User: The target is a bacterial TfoX N-terminal domain-containing protein: MAYSEDIATHIRQALAHLPDVEEKKMFGGLAFMVNNKMCMTANANRMMCRIDPALHEEALQREGCTTVVMKGREYRGYVYIHADSLKTPADFDYWVSLAVDFNEKIKDA
The starting binder is a nanobody, numbered sequentially along its chain: DVQLVESGGGLVQPGGSLRLSCAASESISSILVLAWYRQGPGEQRELVAVIVRSGSTNYADSVKGRFTISRDNAKNMVYLLMSNLRPEDTAVYYCNRASRDPWGQGTQVTVSS

Predicted starting complex, target first:
């Protein structure tokens, strides 16, 4: 199981102000659990984000963003962002904002 | 509850410009995701532009390069600058925090030759 230390470091820094963040090896990488729910994952050459499913189609308009597919099934609200599309702090901040916003919406669900 | 009130719509000729405004009843500085949506005659409401707290943006393909979303946290305002308007941009435009109830009344934009 391998993941990008650069991506993981950026995610860790972006989530440092939040309580209840745990790191767990899962989904083929390093998952960041926030409020006991998967929020973001660092993988070898991409990052996974859990975002509001209502924003899924528009999120796909952003370069490098694709739907998570597992065992042939598409998972609405889960996206991969390729590392080549995560070149600046602003690129990370966009995805972090969407993921954290959604986590806050569902934290007590 | 943050209330968001849209304004600035109107009748404009193709190729024209408009700036829509969205006034918030409370501070928006802590709101992570703000967006403009639109609903044309007989259509579903669709996302037009997104701006996150850091200022990063994303746009629907149909408006990319023509529309600019911005936020002014000091004035509690969100803006949509629309240029090179086309008849298909005719819609009621809404400002919202990531598609949450309740929605405002919106502001009508009509692009007519």
């Amino acid at each position: 199981m391998a993941y990008s230390e650069d991506i993981a470091t950026h995610i860790r820094q972006a989530l440092a102000h939040l309580p209840d963040v745990e790191e767990k090896k899962m989904f083929g990488g390093l998952a960041f659990m926030v409020n006991n729910k998967m929020c973001m994952t660092a993988n070898a050459n991409r990052m996974m984000c859990r975002i509001d499913p209502a924003l899924h189609e528009e999120a796909l308009q952003r370069e490098g963003c694709t739907t998570v597919v597992m065992k042939g099934r598409e998972y609405r609200g889960y996206v991969y962002i390729h590392a080549d599309s995560l070149k600046t702090p602003a690129d990370f901040d966009y995805w972090v904002s969407l993921a954290v916003d959604f986590n806050e919406k569902i934290k007590d669900a | 509850d943050v209330q968001l009130v849209e304004s600035g719509g109107g009748l404009v000729q193709p190729g024209g410009s408009l700036r829509l405004s969205c006034a918030a009843s409370e501070s928006i500085s802590s709101i992570l995701v703000l967006a403009w949506y639109r609903q044309g005659p007989g259509e579903q409401r669709e996302l037009v532009a997104v701006i996150v707290r850091s200022g990063s943006t994303n746009y629907a393909d149909s408006v990319k390069g023509r529309f600019t979303i911005s936020r002014d946290n000091a004035k509690n305002m969100v803006y949509l600058l629309m240029s090179n308007l086309r008849p298909e941009d005719t819609a009621v435009y809404y400002c919202n925090r990531a598609s949450r109830d309740p929605w405002g009344q919106g502001t009508q934009v009509t692009v007519s030759s």
Where do they meet?

Expert: On a mostly helical target face, where L55, Y94, L98 and V100 offer nonpolar surface beside charged E58, D93, D101 and K105. All three of the binder's CDR loops take part, as does its framework L47. Structures and outcomes alike are computed: a prediction model's interface score decides each verdict, with no assay involved.

User: What does S99→T do in CDR3?

Expert: It is predicted to stabilize the complex greatly and enters the baseline. Serine has no steady contact, whereas threonine hydrogen-bonds to target D52 and K105 and rests against A54. Its methyl group may hold the hydroxyl in a useful orientation.

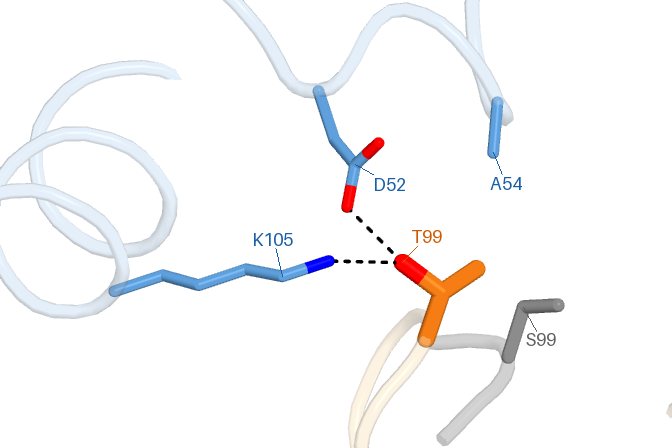
S99→T near target D52, A54 and K105, with the old side chain gray, the new one orange and target residues blue. In every panel, a dashed line is a polar contact in that particular model; a bond that most other predictions lack is treated as absent in the text.

User: And L32→Y in CDR1?

Expert: The modelled interface deteriorates, so leucine stays. Leucine lies against target V100 and D101. Tyrosine keeps V100, reaches S97 and E104 and hydrogen-bonds to H17, but gives up D101. Binder V50 also loses target E58, and these losses may outweigh the gains.

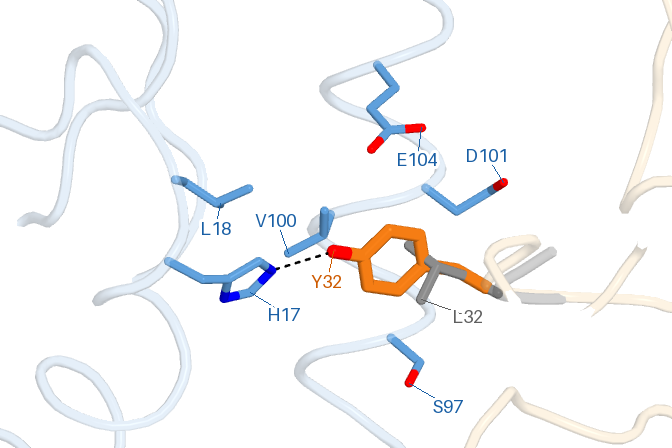
L32→Y with target H17, S97, V100, D101 and E104.

User: What about S29→L + L32→Y, both in CDR1?

Expert: The pair is far superior by the score and joins the baseline. Y32 makes the same contacts as last round while also retaining target D101. Since tyrosine alone is unfavorable, L29 makes the difference, yet neither residue at 29 steadily touches the target. It may shape the loop, but the contacts don't explain so large a gain.

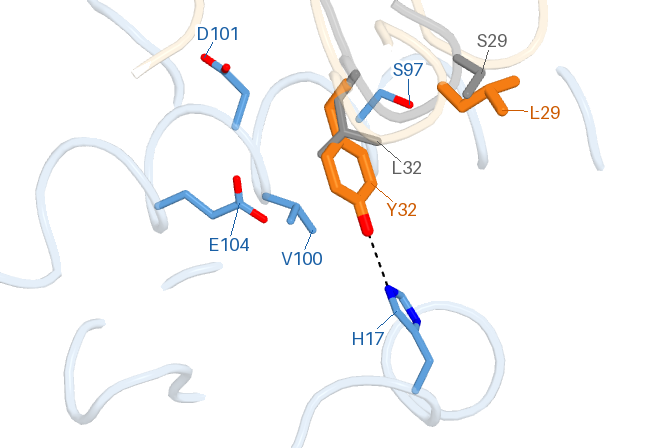
S29→L + L32→Y with target H17, S97, V100, D101 and E104.

User: How does T99→E fare?

Expert: It is predicted to destabilize the complex severely. Glutamate touches target A54 and keeps the backbone hydrogen bond to K105, but loses threonine's side-chain bonds to D52 and K105. A negative charge near D52 is probably unwelcome too.

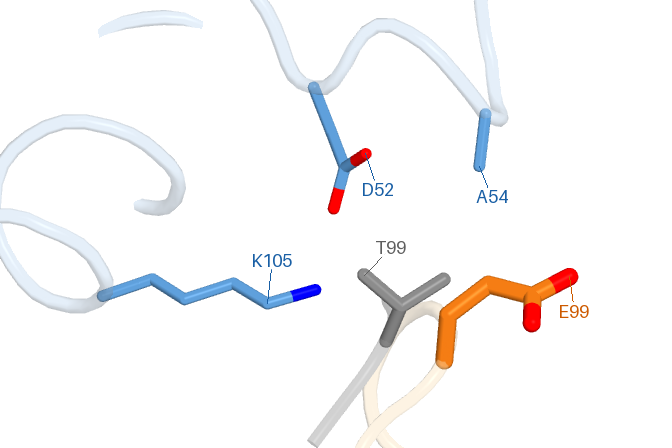
T99→E with target D52, A54 and K105.

User: S56→T, in CDR2?

Expert: The score is essentially unchanged, and serine stays. Threonine sits against target Y94, which serine only grazes, and binder N58 gains a hydrogen bond to Y94. Added contacts need not bring a predicted benefit.

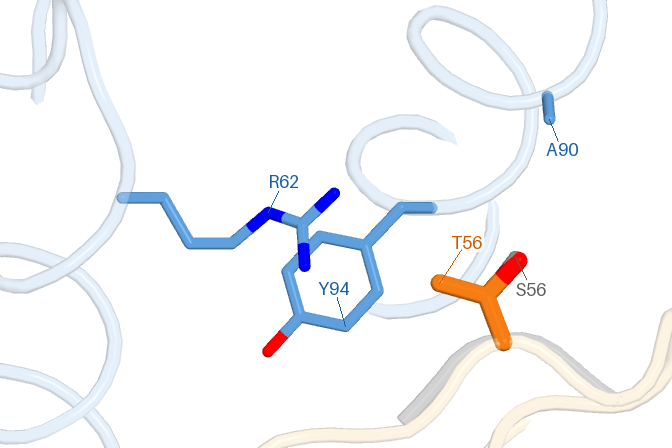
S56→T with target R62, A90 and Y94.

User: What comes of A98→F + T99→V in CDR3?

Expert: They are far inferior by the score, with no reliable placement of the binder. Valine lacks the hydroxyl that bonds to target D52 and K105, while phenylalanine may crowd the spot where alanine skims D52, L55 and D101. Either could be responsible.

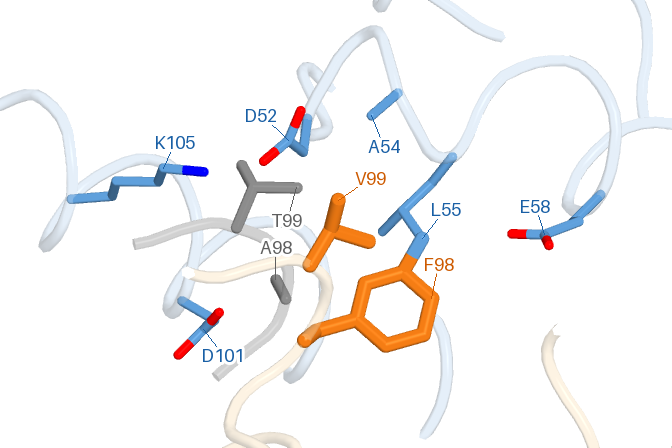
A98→F + T99→V with target D52, L55, D101 and K105.

User: V50→L in CDR2 + R100→Q in CDR3?

Expert: The modelled interface deteriorates sharply. Leucine makes firmer contact with target Y94 than valine does, but neutral glutamine forfeits arginine's salt bridge and hydrogen bond to D101 and only brushes K105. Binder T99 loses contacts too. The missing charge is a plausible cause, though it is not isolated.

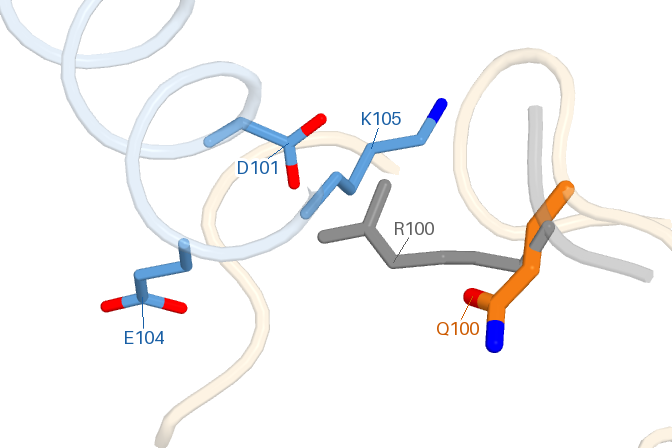
R100→Q with target D101, E104 and K105.

User: How about S54→G + Y59→H in CDR2?

Expert: The modelled interface improves, and both swaps enter the baseline. Glycine hydrogen-bonds to target D93 through its backbone, replacing serine's bond, while histidine, like tyrosine, hardly reaches E58 and Q61. Binder V33 and S56 gain contact with target S97 and Y94, respectively. Glycine may let the loop settle closer, but neither swap can take sole credit.

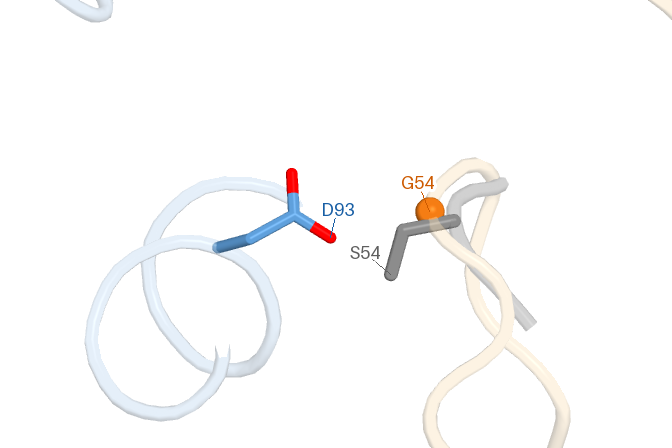
S54→G with target D93.

User: Y32→D + G54→S?

Expert: Together they are predicted to destabilize the complex heavily, leaving its arrangement uncertain. Aspartate removes the ring spanning target H17 and V100 and would put negative charge near D101 and E104. Restoring serine may also disturb the backbone bond to D93.

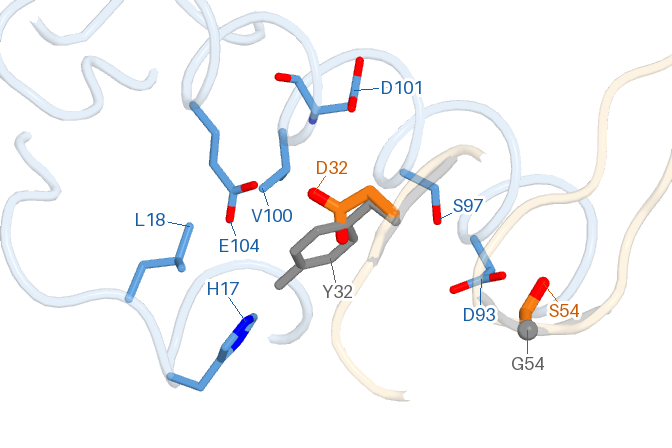
Y32→D + G54→S laid onto the earlier design's pose, with target H17, D93, V100, D101 and E104.

User: And Y32→N + V33→L in CDR1?

Expert: By the score, this is much inferior. Leucine keeps valine's contacts with target S97, L98 and D101. Asparagine, however, loses the H17 bond and scarcely meets S97, V100 and D101, suggesting that the shorter side chain accounts for much of the decline.

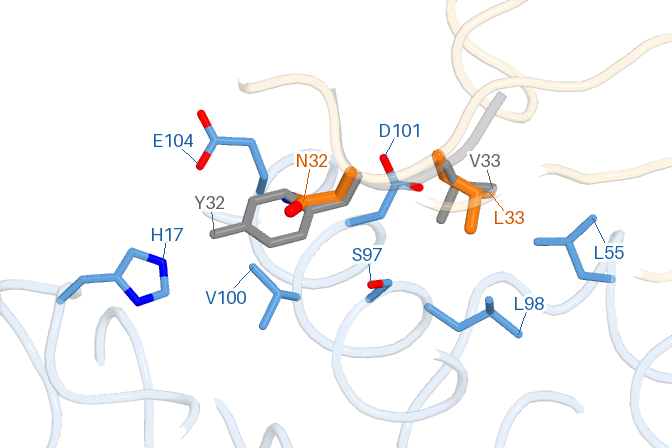
Y32→N + V33→L with target H17, S97, L98, V100 and D101.

User: What happens with R100→P?

Expert: The modelled interface deteriorates drastically, and no dependable pose emerges. Proline cannot form arginine's salt bridge to target D101, and its ring may also distort CDR3 beside T99.

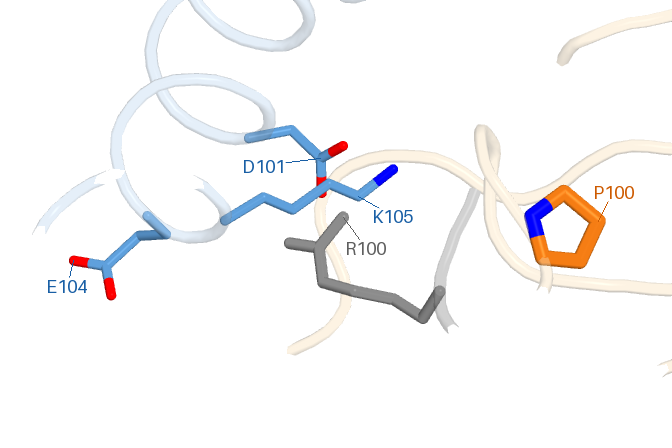
R100→P with target D101, E104 and K105.

User: R53→S + G54→R, in CDR2?

Expert: This pair is far inferior by the score, and the binder's position is unresolved. R53 only lightly touches target H17 and S97. Arginine at 54 could in principle pair with D93, but may be too bulky where glycine's backbone approaches it.

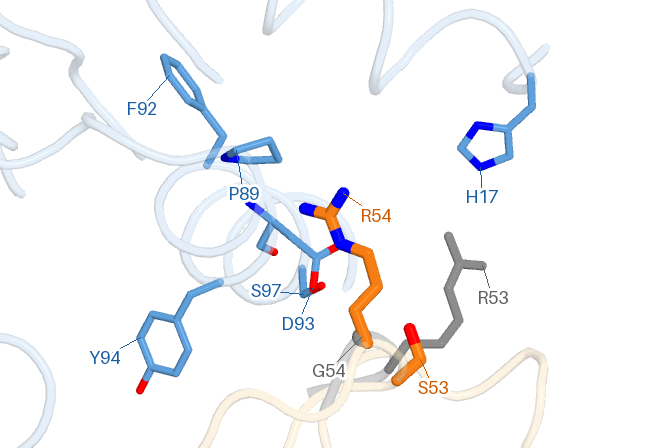
R53→S + G54→R laid onto the earlier design's pose, with target H17, D93, Y94 and S97.

User: What about V33→Y + S56→V?

Expert: They are predicted to destabilize the complex strongly, with no trustworthy structure to inspect. Tyrosine may not fit where valine nestles against target S97, L98 and D101. The swap at 56 also removes a hydroxyl beside target Y94.

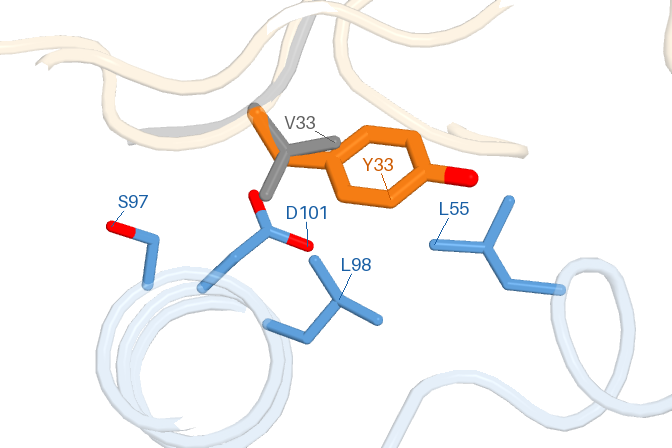
V33→Y laid onto the earlier design's pose, with target L55, S97, L98 and D101.

User: T57→Y in CDR2 + A98→Y in CDR3?

Expert: The modelled interface deteriorates badly, and the docking is uncertain. T57 bonds to target R62 through its backbone, which tyrosine could in principle also do. A ring at 98 may again crowd target D52, L55 and D101, although it never appears as a lone swap.

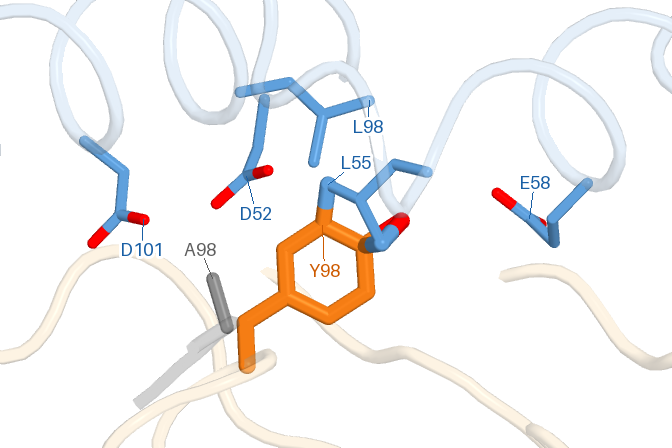
A98→Y with target D52, L55, E58, L98 and D101.

User: How do R97→H + R100→L fare in CDR3?

Expert: They come out far inferior by the score, without a credible pose. R97 only skirts target D101 and E104, while R100 supplies the salt bridge to D101. Losing both positive charges probably suits this acidic patch poorly.

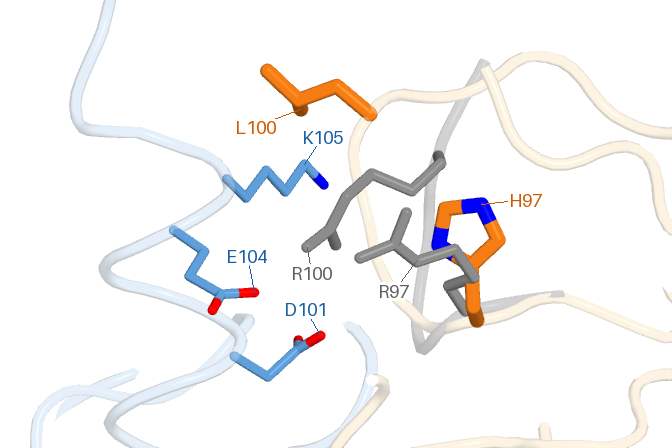
R97→H + R100→L laid onto the earlier design's pose, with target D101, E104 and K105.

User: V33→T + G54→S?

Expert: The prediction is a large destabilization, with the binder's placement in doubt. Threonine resembles valine in shape but would bring a hydroxyl toward nonpolar target L98. Serine may again alter the approach to D93, so the cause stays open.

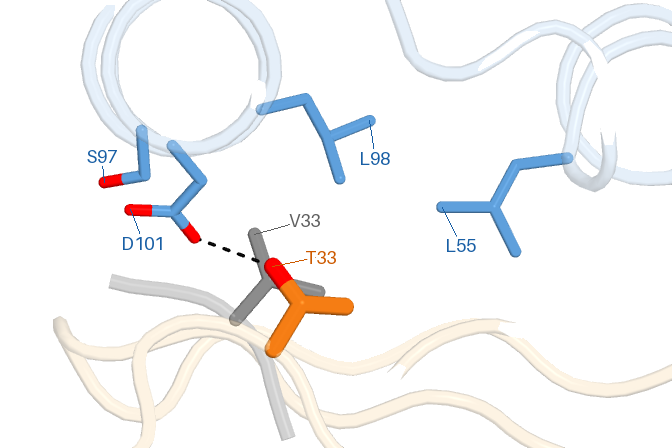
V33→T with target L55, S97, L98 and D101.

User: And V50→L + T57→D?

Expert: The modelled interface holds about level, so the baseline stands. Leucine presses on target L55 and Y94, which valine merely grazes, and aspartate keeps the backbone bond to R62. Binder V33 and D61 lose contact with target S97 and Q61, respectively. Leucine's apparent tolerance here points to R100→Q as the trouble in their earlier pairing.

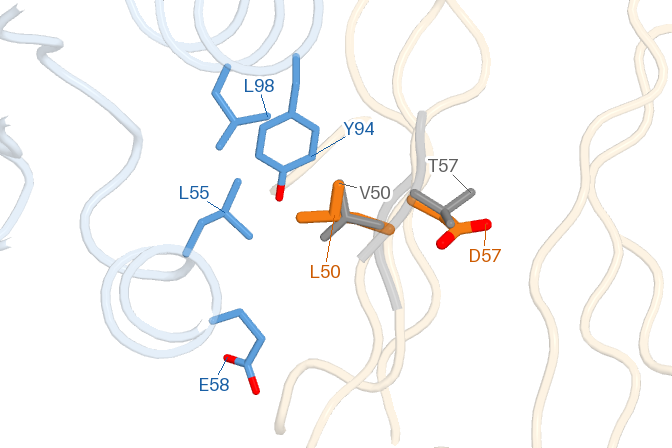
V50→L + T57→D with target L55, E58, Y94 and L98.

User: What do R53→Y + S56→F do?

Expert: They are predicted to destabilize the complex greatly, and no convincing pose remains. Rings replace an arginine near target H17 and S97 and a small serine against Y94. Crowding is plausible, but cannot be pinned on either.

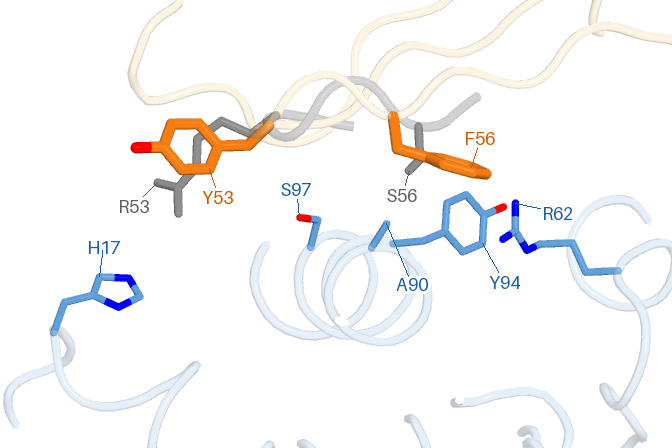
R53→Y + S56→F with target H17, R62, Y94 and S97.

User: Which design is best overall?

Expert: The one carrying S29→L + L32→Y + S54→G + Y59→H + S99→T, which is far superior to the start by the score and has a confidently predicted interface: DVQLVESGGGLVQPGGSLRLSCAASESILSIYVLAWYRQGPGEQRELVAVIVRGGSTNHADSVKGRFTISRDNAKNMVYLLMSNLRPEDTAVYYCNRATRDPWGQGTQVTVSS

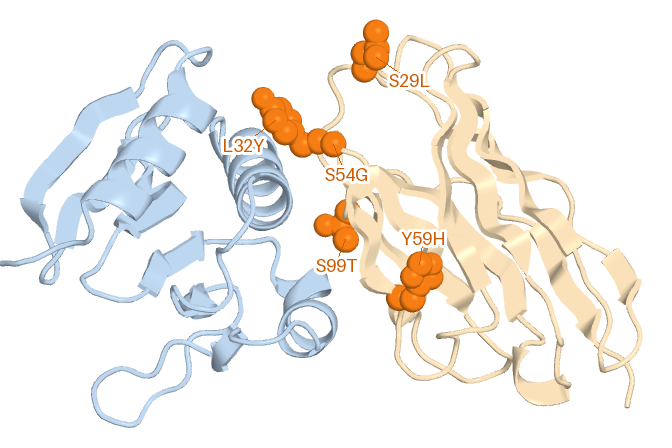
The whole final complex, with the target pale blue, the binder pale orange and side chains that differ from the start as orange spheres.

User: So what does this target want from a binder?

Expert: In CDR3, the predictions favor threonine at 99, bonding to target D52 and K105, and arginine at 100, pairing with D101. In CDR1 they favor Y32 reaching target H17 and V100, but only alongside L29, and a modest nonpolar residue at 33 against L98.

In CDR2 they favor G54, adopted together with H59, for its backbone bond to target D93. Binder V52, S56 and N58 cover target Y94, the backbone at 57 holds R62, and framework L47 rests on L55 and E58.

They disfavor glutamate at 99 and the loss of arginine at 100. On the weaker evidence of paired swaps, they also argue against short polar residues at 32 and bulky ones at 33, 54, 56 or 98.